# Reshaping a nanobody against a cyanobacterial acyl carrier protein

The target is an acyl carrier protein from Cyanobacteriota, one of a family of small helical proteins that shuttle acyl intermediates between enzymes. The site spans its N-terminal helix, the end of a middle helix, and the C-terminal helix and tail. The binder is a 122-residue nanobody. All structures and binding effects here are computed, and none has been measured.

Target sequence: MNTFESIQNTIYDVILMVIPYIEPEELQEDTDIFSLGLDSVNAMRLILHLQTEFGIGFGTADINFENFKTIANIARTVEQKVMLEMVSV

Starting nanobody: EVQLQASGGGLVQAGGSLRLSCAASGSGSSVLAVAWYRQSPGKERELVAKSSERLSSIADSVKGRFTISNDAAKNTVDLQMNSLKPEDTAVYYCNALWLIRRGGRAFTESVWGQGTQVTVSS

Numbering runs sequentially along each chain, without an antibody scheme. Substitutions are always in the binder, and each candidate is built on and compared with the template, the best design so far.

## 1. S51E, L55F and S56N

In CDR2, L55 packs against target E79, Q80 and M83, while S51 and S56 only graze M83. If the binder takes on these substitutions, its engagement with the target will likely be impaired, so the template stays.

The new residues keep the same partners, though binder E53 stops packing on target T3. The contacts do not single out a cause.

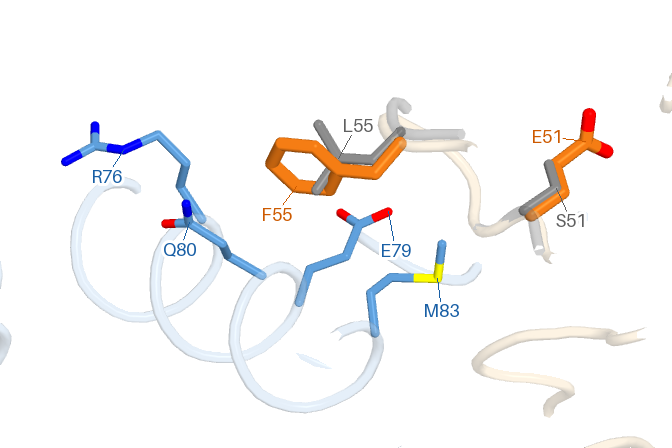
L55F and S51E near target R76, E79, Q80 and M83, with old side chains gray, new ones orange and target residues blue. Throughout, dashed lines are the polar contacts of just the one model drawn; the description keeps to bonds found in a majority of the models.

## 2. S52Q, L97D and T108I

S52 in CDR2 hydrogen-bonds to target E79 and packs on it and M83. In CDR3, L97 rests on target V82, and T108 packs on target F54 and hydrogen-bonds to its backbone. This complex is predicted to be far less tight than the template's.

No reliable pose emerges. Placing a carboxylate against valine and removing a bonding hydroxyl are both plausible costs.

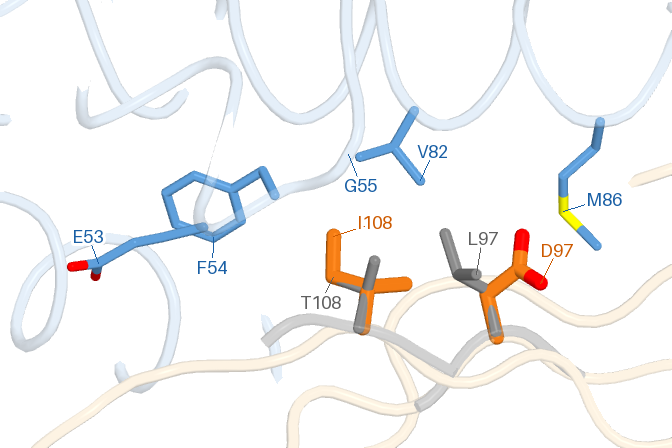
T108I and L97D, laid onto the template's pose, near target E53, F54, G55, V82 and M86.

## 3. R54W

R54 in CDR2 packs on target F4, and its backbone hydrogen-bonds to target E79. Taken on its own, R54W appears to disfavor binding in the model.

Tryptophan keeps the backbone bond but leaves F4 for target A75 and E79. CDR1 rearranges, gaining contacts with target F4 and E5 while losing its bonds to T3 and S6 and its packing on V82. The bulky ring probably unsettles the neighboring loop.

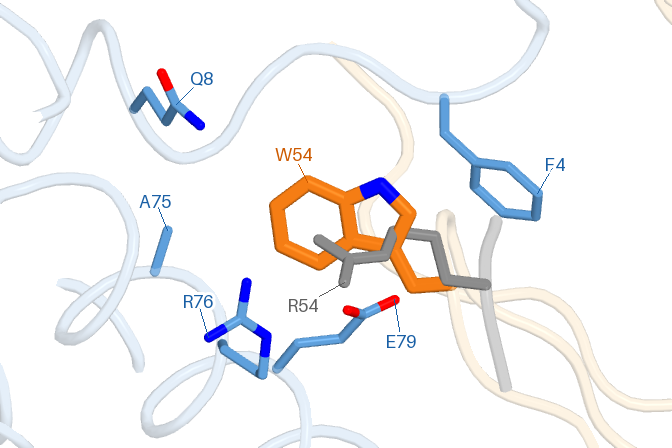
R54W near target F4, Q8, A75, R76 and E79.

## 4. L99R, F107I and T108P

In CDR3, L99 packs on target S6 and F54, F107 brushes target E53, and T108 holds the target's F54 backbone. This binder is predicted to underperform the template by a wide margin.

It cannot be placed with confidence. Arginine brings charge to a largely nonpolar contact, and proline removes a hydroxyl and constrains the loop, so either could contribute.

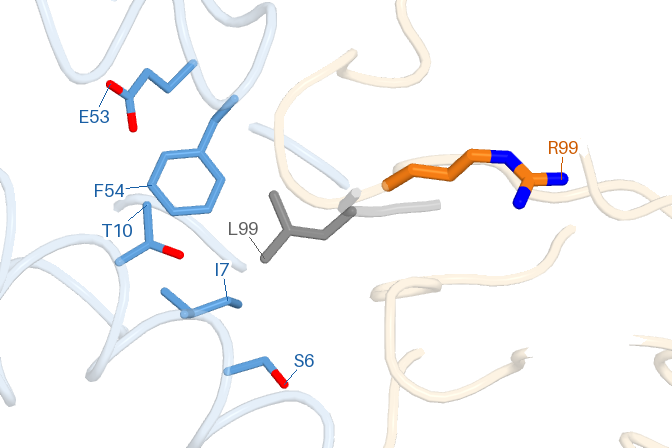
L99R, laid onto the template's pose, near target S6, I7, T10, E53 and F54.

## 5. E109R

E109 in CDR3 makes no steady contact with the target. With E109R, the binder is predicted to bind about as strongly as the template, which is retained.

Arginine finds no partner either, presumably explaining why a full charge reversal matters so little.

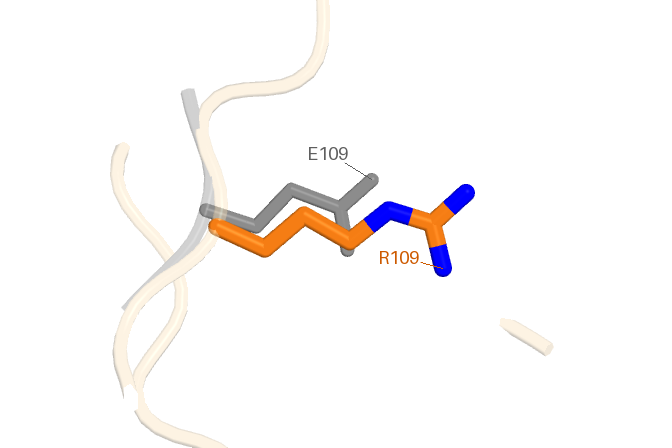
E109R, with no target residue close enough to draw.

## 6. V31I, S51L and A106S

The backbone of V31 in CDR1 hydrogen-bonds to target T3, S51 grazes target M83, and A106 in CDR3 packs on target E53. By the calculations, these substitutions appear to boost binding, and the candidate becomes the template.

S106 hydrogen-bonds to target T10, packs on T10 and E53, and bonds to E53 through its backbone. I31 and L51 make only light contacts, including with target M1. A small hydroxyl suits the polar patch around T10, but its share of the gain is not isolated.

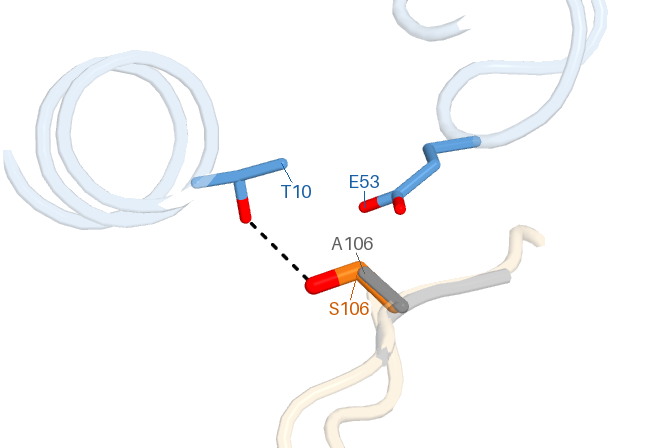
A106S near target T10 and E53.

## 7. L97V

L97 packs on target V82 in the C-terminal helix. If the binder takes on L97V, its engagement will likely be enhanced, so this substitution is carried forward.

Valine keeps V82 and adds target M86. The shorter, branched side chain probably fits more snugly against this hydrophobic pair.

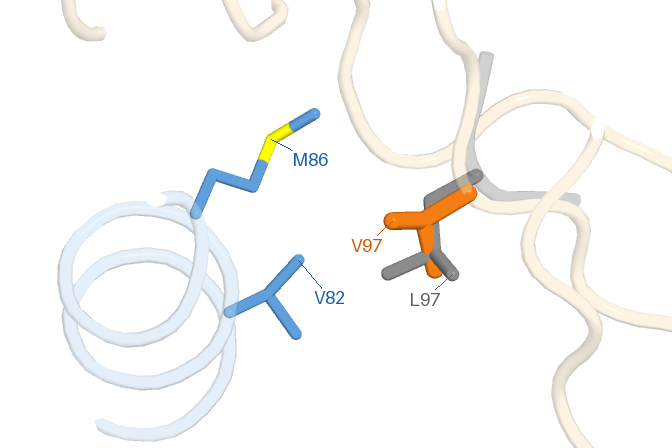
L97V near target V82 and M86.

## 8. V34F, R54S and G104N

V34 in CDR1 brushes target M1 and M86, and G104 in CDR3 has no steady partner. R54 packs on target F4 and E79 but sits near the like charge of target R76. This complex is predicted to be tighter than the template's, and all three substitutions are kept.

S54 retains F4 and the backbone bond to E79, adds a further hydrogen bond to E79, and removes the charge conflict. F34 packs on M1 and N104 skims target D13 and E53, while binder A35 loses M86. Relieved repulsion and new packing may both help.

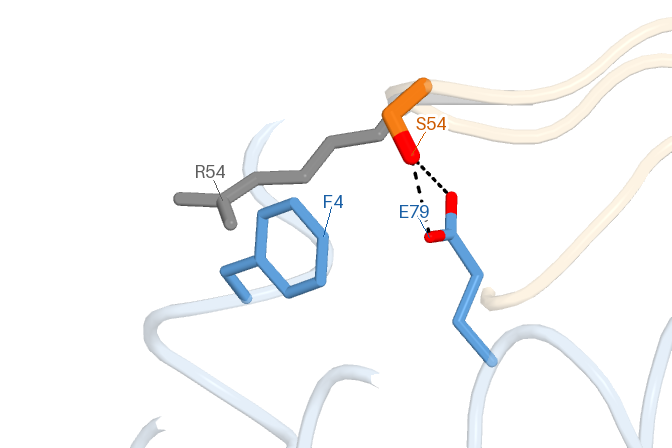
R54S near target F4 and E79.

## 9. K50F, L55W and R101S

K50 in CDR2 hydrogen-bonds to the backbone of target M83 and M86, and L55 lies along the same helix. R101 in CDR3 packs on target N9 and forms a salt bridge with D13. Taken together, the substitutions appear to disfavor binding strongly in the model.

No dependable pose is found. Phenylalanine cannot replace lysine's hydrogen bonds, nor serine the salt bridge, and tryptophan may crowd the helix.

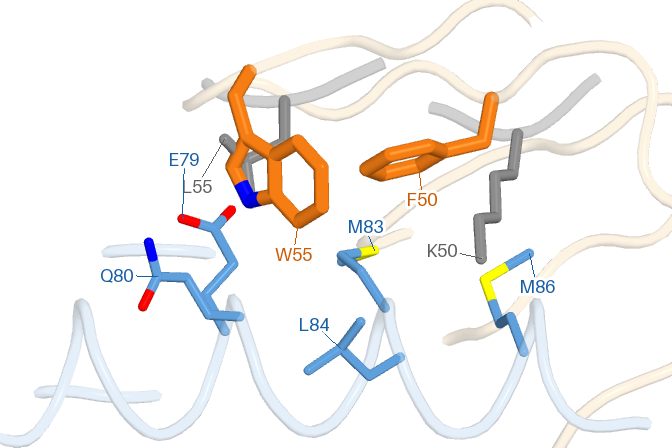
L55W and K50F near target E79, Q80, M83, L84 and M86.

## 10. S30L, S54D and N95R

S30 in CDR1 hydrogen-bonds to target S6, S54 engages target F4 and E79, and N95 in CDR3 grazes target M86. This binder is expected to fall far short of the template.

L30 merely packs on S6, and D54 loses F4 while setting its negative charge beside E79. R95 packs on M86, but binder A33 loses that contact. Repulsion and lost hydrogen bonding are likely contributors.

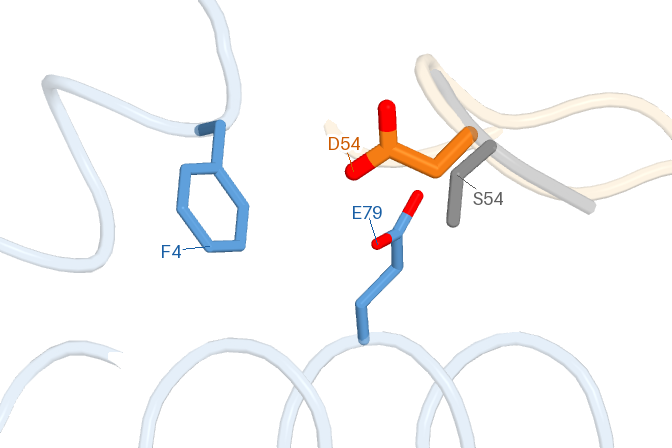
S54D near target F4 and E79.

## 11. L51S, L55Y and V97A

L51 lightly touches target M1 and M83, L55 covers target E79, Q80 and M83, and V97 packs on target V82 and M86. This candidate is predicted to bind much more weakly than the template.

S51 loses M1, Y55 loses M83, and A97 hardly reaches its partners. Binder E53 and S54 also stop packing on target F4. Thinner hydrophobic contact is the likely theme, with alanine perhaps too small where valine fits.

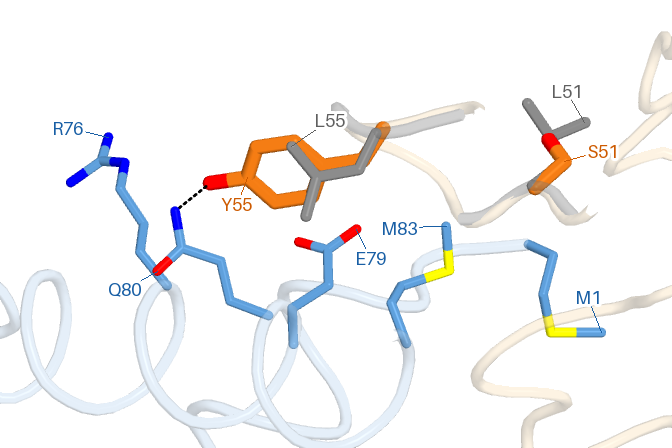
L55Y and L51S near target M1, R76, E79, Q80 and M83.

## 12. A33R, L99V and R101L

A33 in CDR1 packs on target M86, L99 on target S6 and F54, and R101 pairs with target D13. In the calculations, this set appears to compromise binding severely.

The nanobody adopts a different pose, with R33 packing on target V82 and bonding to the target's G55 backbone. V99 only brushes S6, and L101 has no steady partner. Added bulk and a missing salt bridge could each encourage the move.

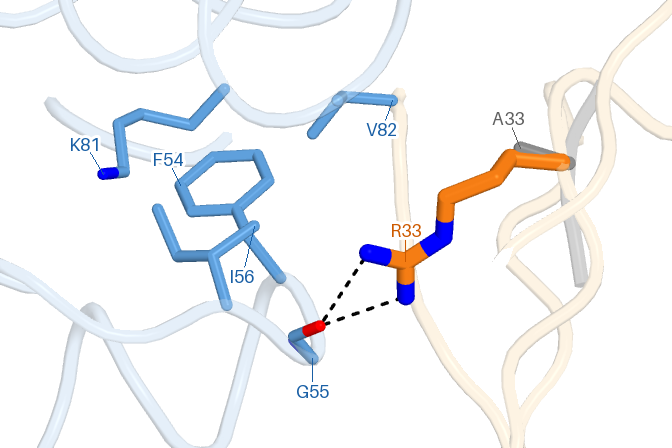
A33R, with the template laid onto the new pose, near target F54, G55, I56, K81 and V82.

## 13. T108I

T108 packs on target F54 and hydrogen-bonds to its backbone. If the binder takes on T108I alone, its engagement will likely be greatly impaired.

Isoleucine keeps the packing but cannot make the bond, and binder S54, L99 and R101 lose packing on the target's N-terminal helix. The hydroxyl probably helps anchor CDR3, which may also partly explain candidates 2 and 4.

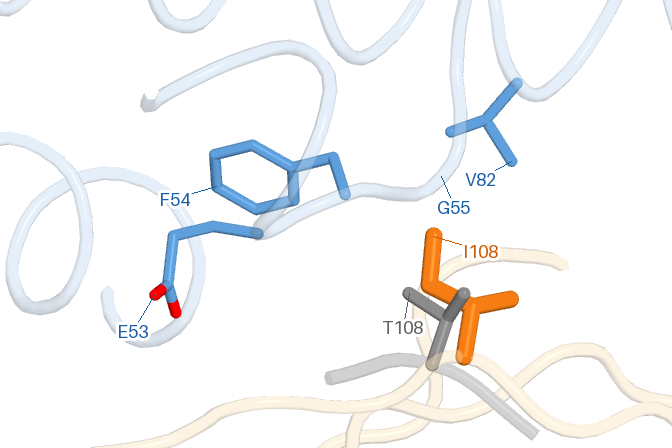
T108I near target E53, F54, G55 and V82.

## 14. S52N, L55F and L99Y

S52 hydrogen-bonds to target E79, L55 packs beside it, and L99 spans target S6 and F54. This complex is predicted to be much less tight than the template's.

N52 bonds to the E79 backbone instead, F55 keeps leucine's partners, and Y99 trades S6 for a bond to target T10. Binder S30 loses its bond to S6, and CDR2 loses packing on target T3 and F4. The larger side chains may collectively push the loops off the N-terminal helix.

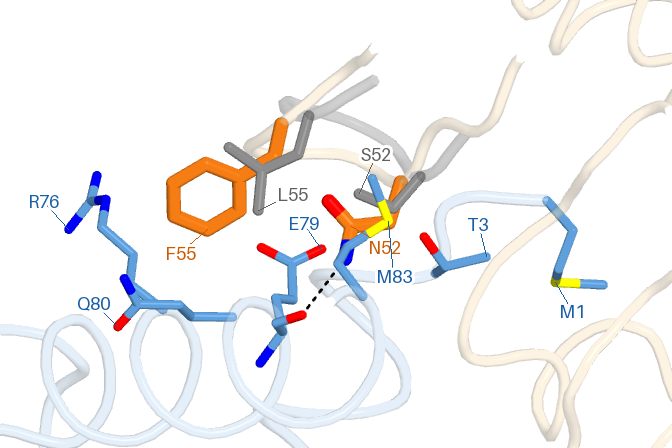
L55F and S52N near target M1, T3, R76, E79, Q80 and M83.

## 15. R105S

R105 in CDR3 only skims target M17 and E53. Taken on its own, R105S appears to disfavor binding strongly in the model.

Serine still brushes target E53, while farther away binder I31 and E53 lose hydrogen bonds to target T3. The local contacts do not explain so large an effect, though arginine might help by attracting the nearby glutamate.

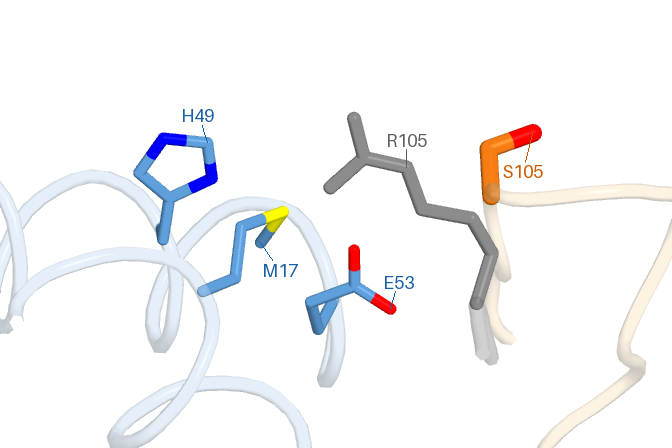
R105S near target M17, H49 and E53.

## 16. A33M

A33 presents its methyl group to target M86. The binder with A33M is predicted to underperform the template substantially.

Methionine reaches target V82 and M83 as well as M86, but framework L47 loses its hold on target V87 and S88. The extra bulk probably displaces the target's tail, costing more than the new packing returns.

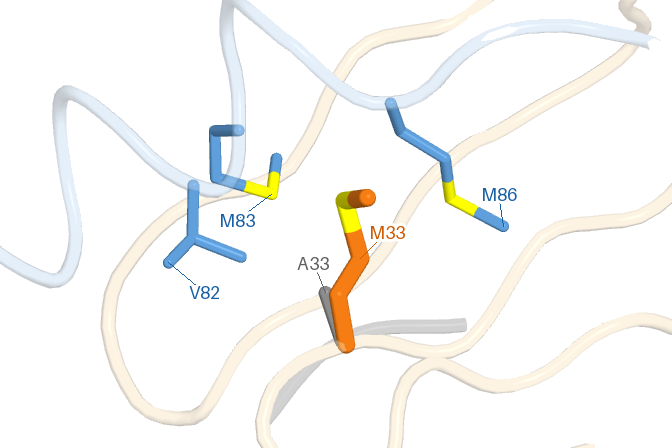
A33M near target V82, M83 and M86.

## 17. S106G

S106 packs on and hydrogen-bonds to target T10 and E53. With S106G, the binder is predicted to bind far more weakly than the template.

Glycine exchanges these contacts for a backbone bond with target T52, and binder S54 and R101 lose packing on target F4 and N9. Since alanine served here in the starting design, lost packing and added flexibility may matter alongside the missing hydroxyl.

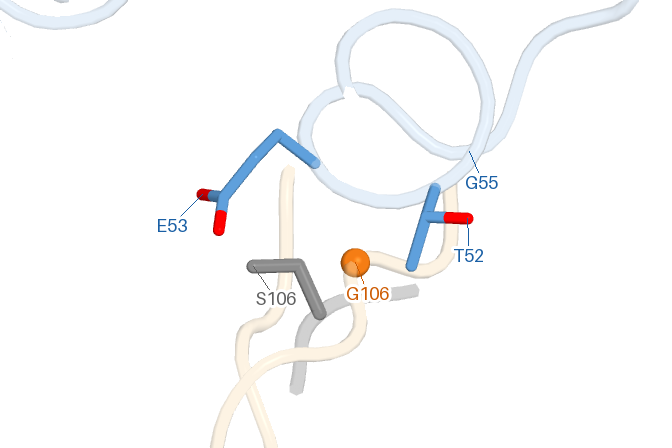
S106G, with the template laid onto the new pose, near target T52, E53 and G55.

## The best design and what the target favors

Candidate 8 is the best overall, carrying V31I, V34F, S51L, R54S, L97V, G104N and A106S. Its predicted binding is far better than the starting nanobody's, and its interface is modelled with confidence.

Final nanobody: EVQLQASGGGLVQAGGSLRLSCAASGSGSSILAFAWYRQSPGKERELVAKLSESLSSIADSVKGRFTISNDAAKNTVDLQMNSLKPEDTAVYYCNAVWLIRRGNRSFTESVWGQGTQVTVSS

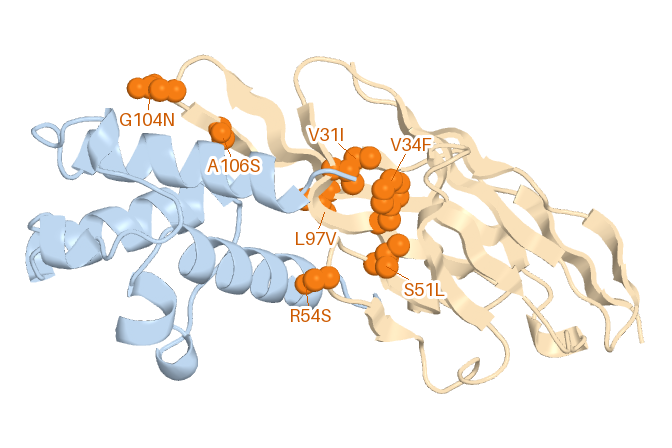
The whole final complex, with the target pale blue, the binder pale orange and side chains that differ from the start as orange spheres.

Against target V82, M83 and M86, the predictions favor closely fitted nonpolar side chains: alanine at binder position 33, valine at 97 and leucine at 55. Extra bulk at 33 is disfavored, apparently because it disturbs the framework's hold on the target's tail. Every candidate with an aromatic at 55 fares worse, though always alongside other substitutions.

Around that patch, the predictions favor small hydroxyl-bearing residues: binder S52 and S54 at target E79, S106 at target T10 and E53, T108 at the target's F54 backbone, and S30 at target S6. The best design also keeps K50 on the C-terminal backbone, L99 against target F54 and R101 paired with target D13. Evidence is most direct for V97, A33, T108, S106 and the lightly touching R105, each tested singly.

The predictions argue against tryptophan at binder position 54 and, less directly, against either charge there, close to target R76 and E79. They also disfavor glycine at 106, and added hydrophobic bulk that costs a hydrogen bond.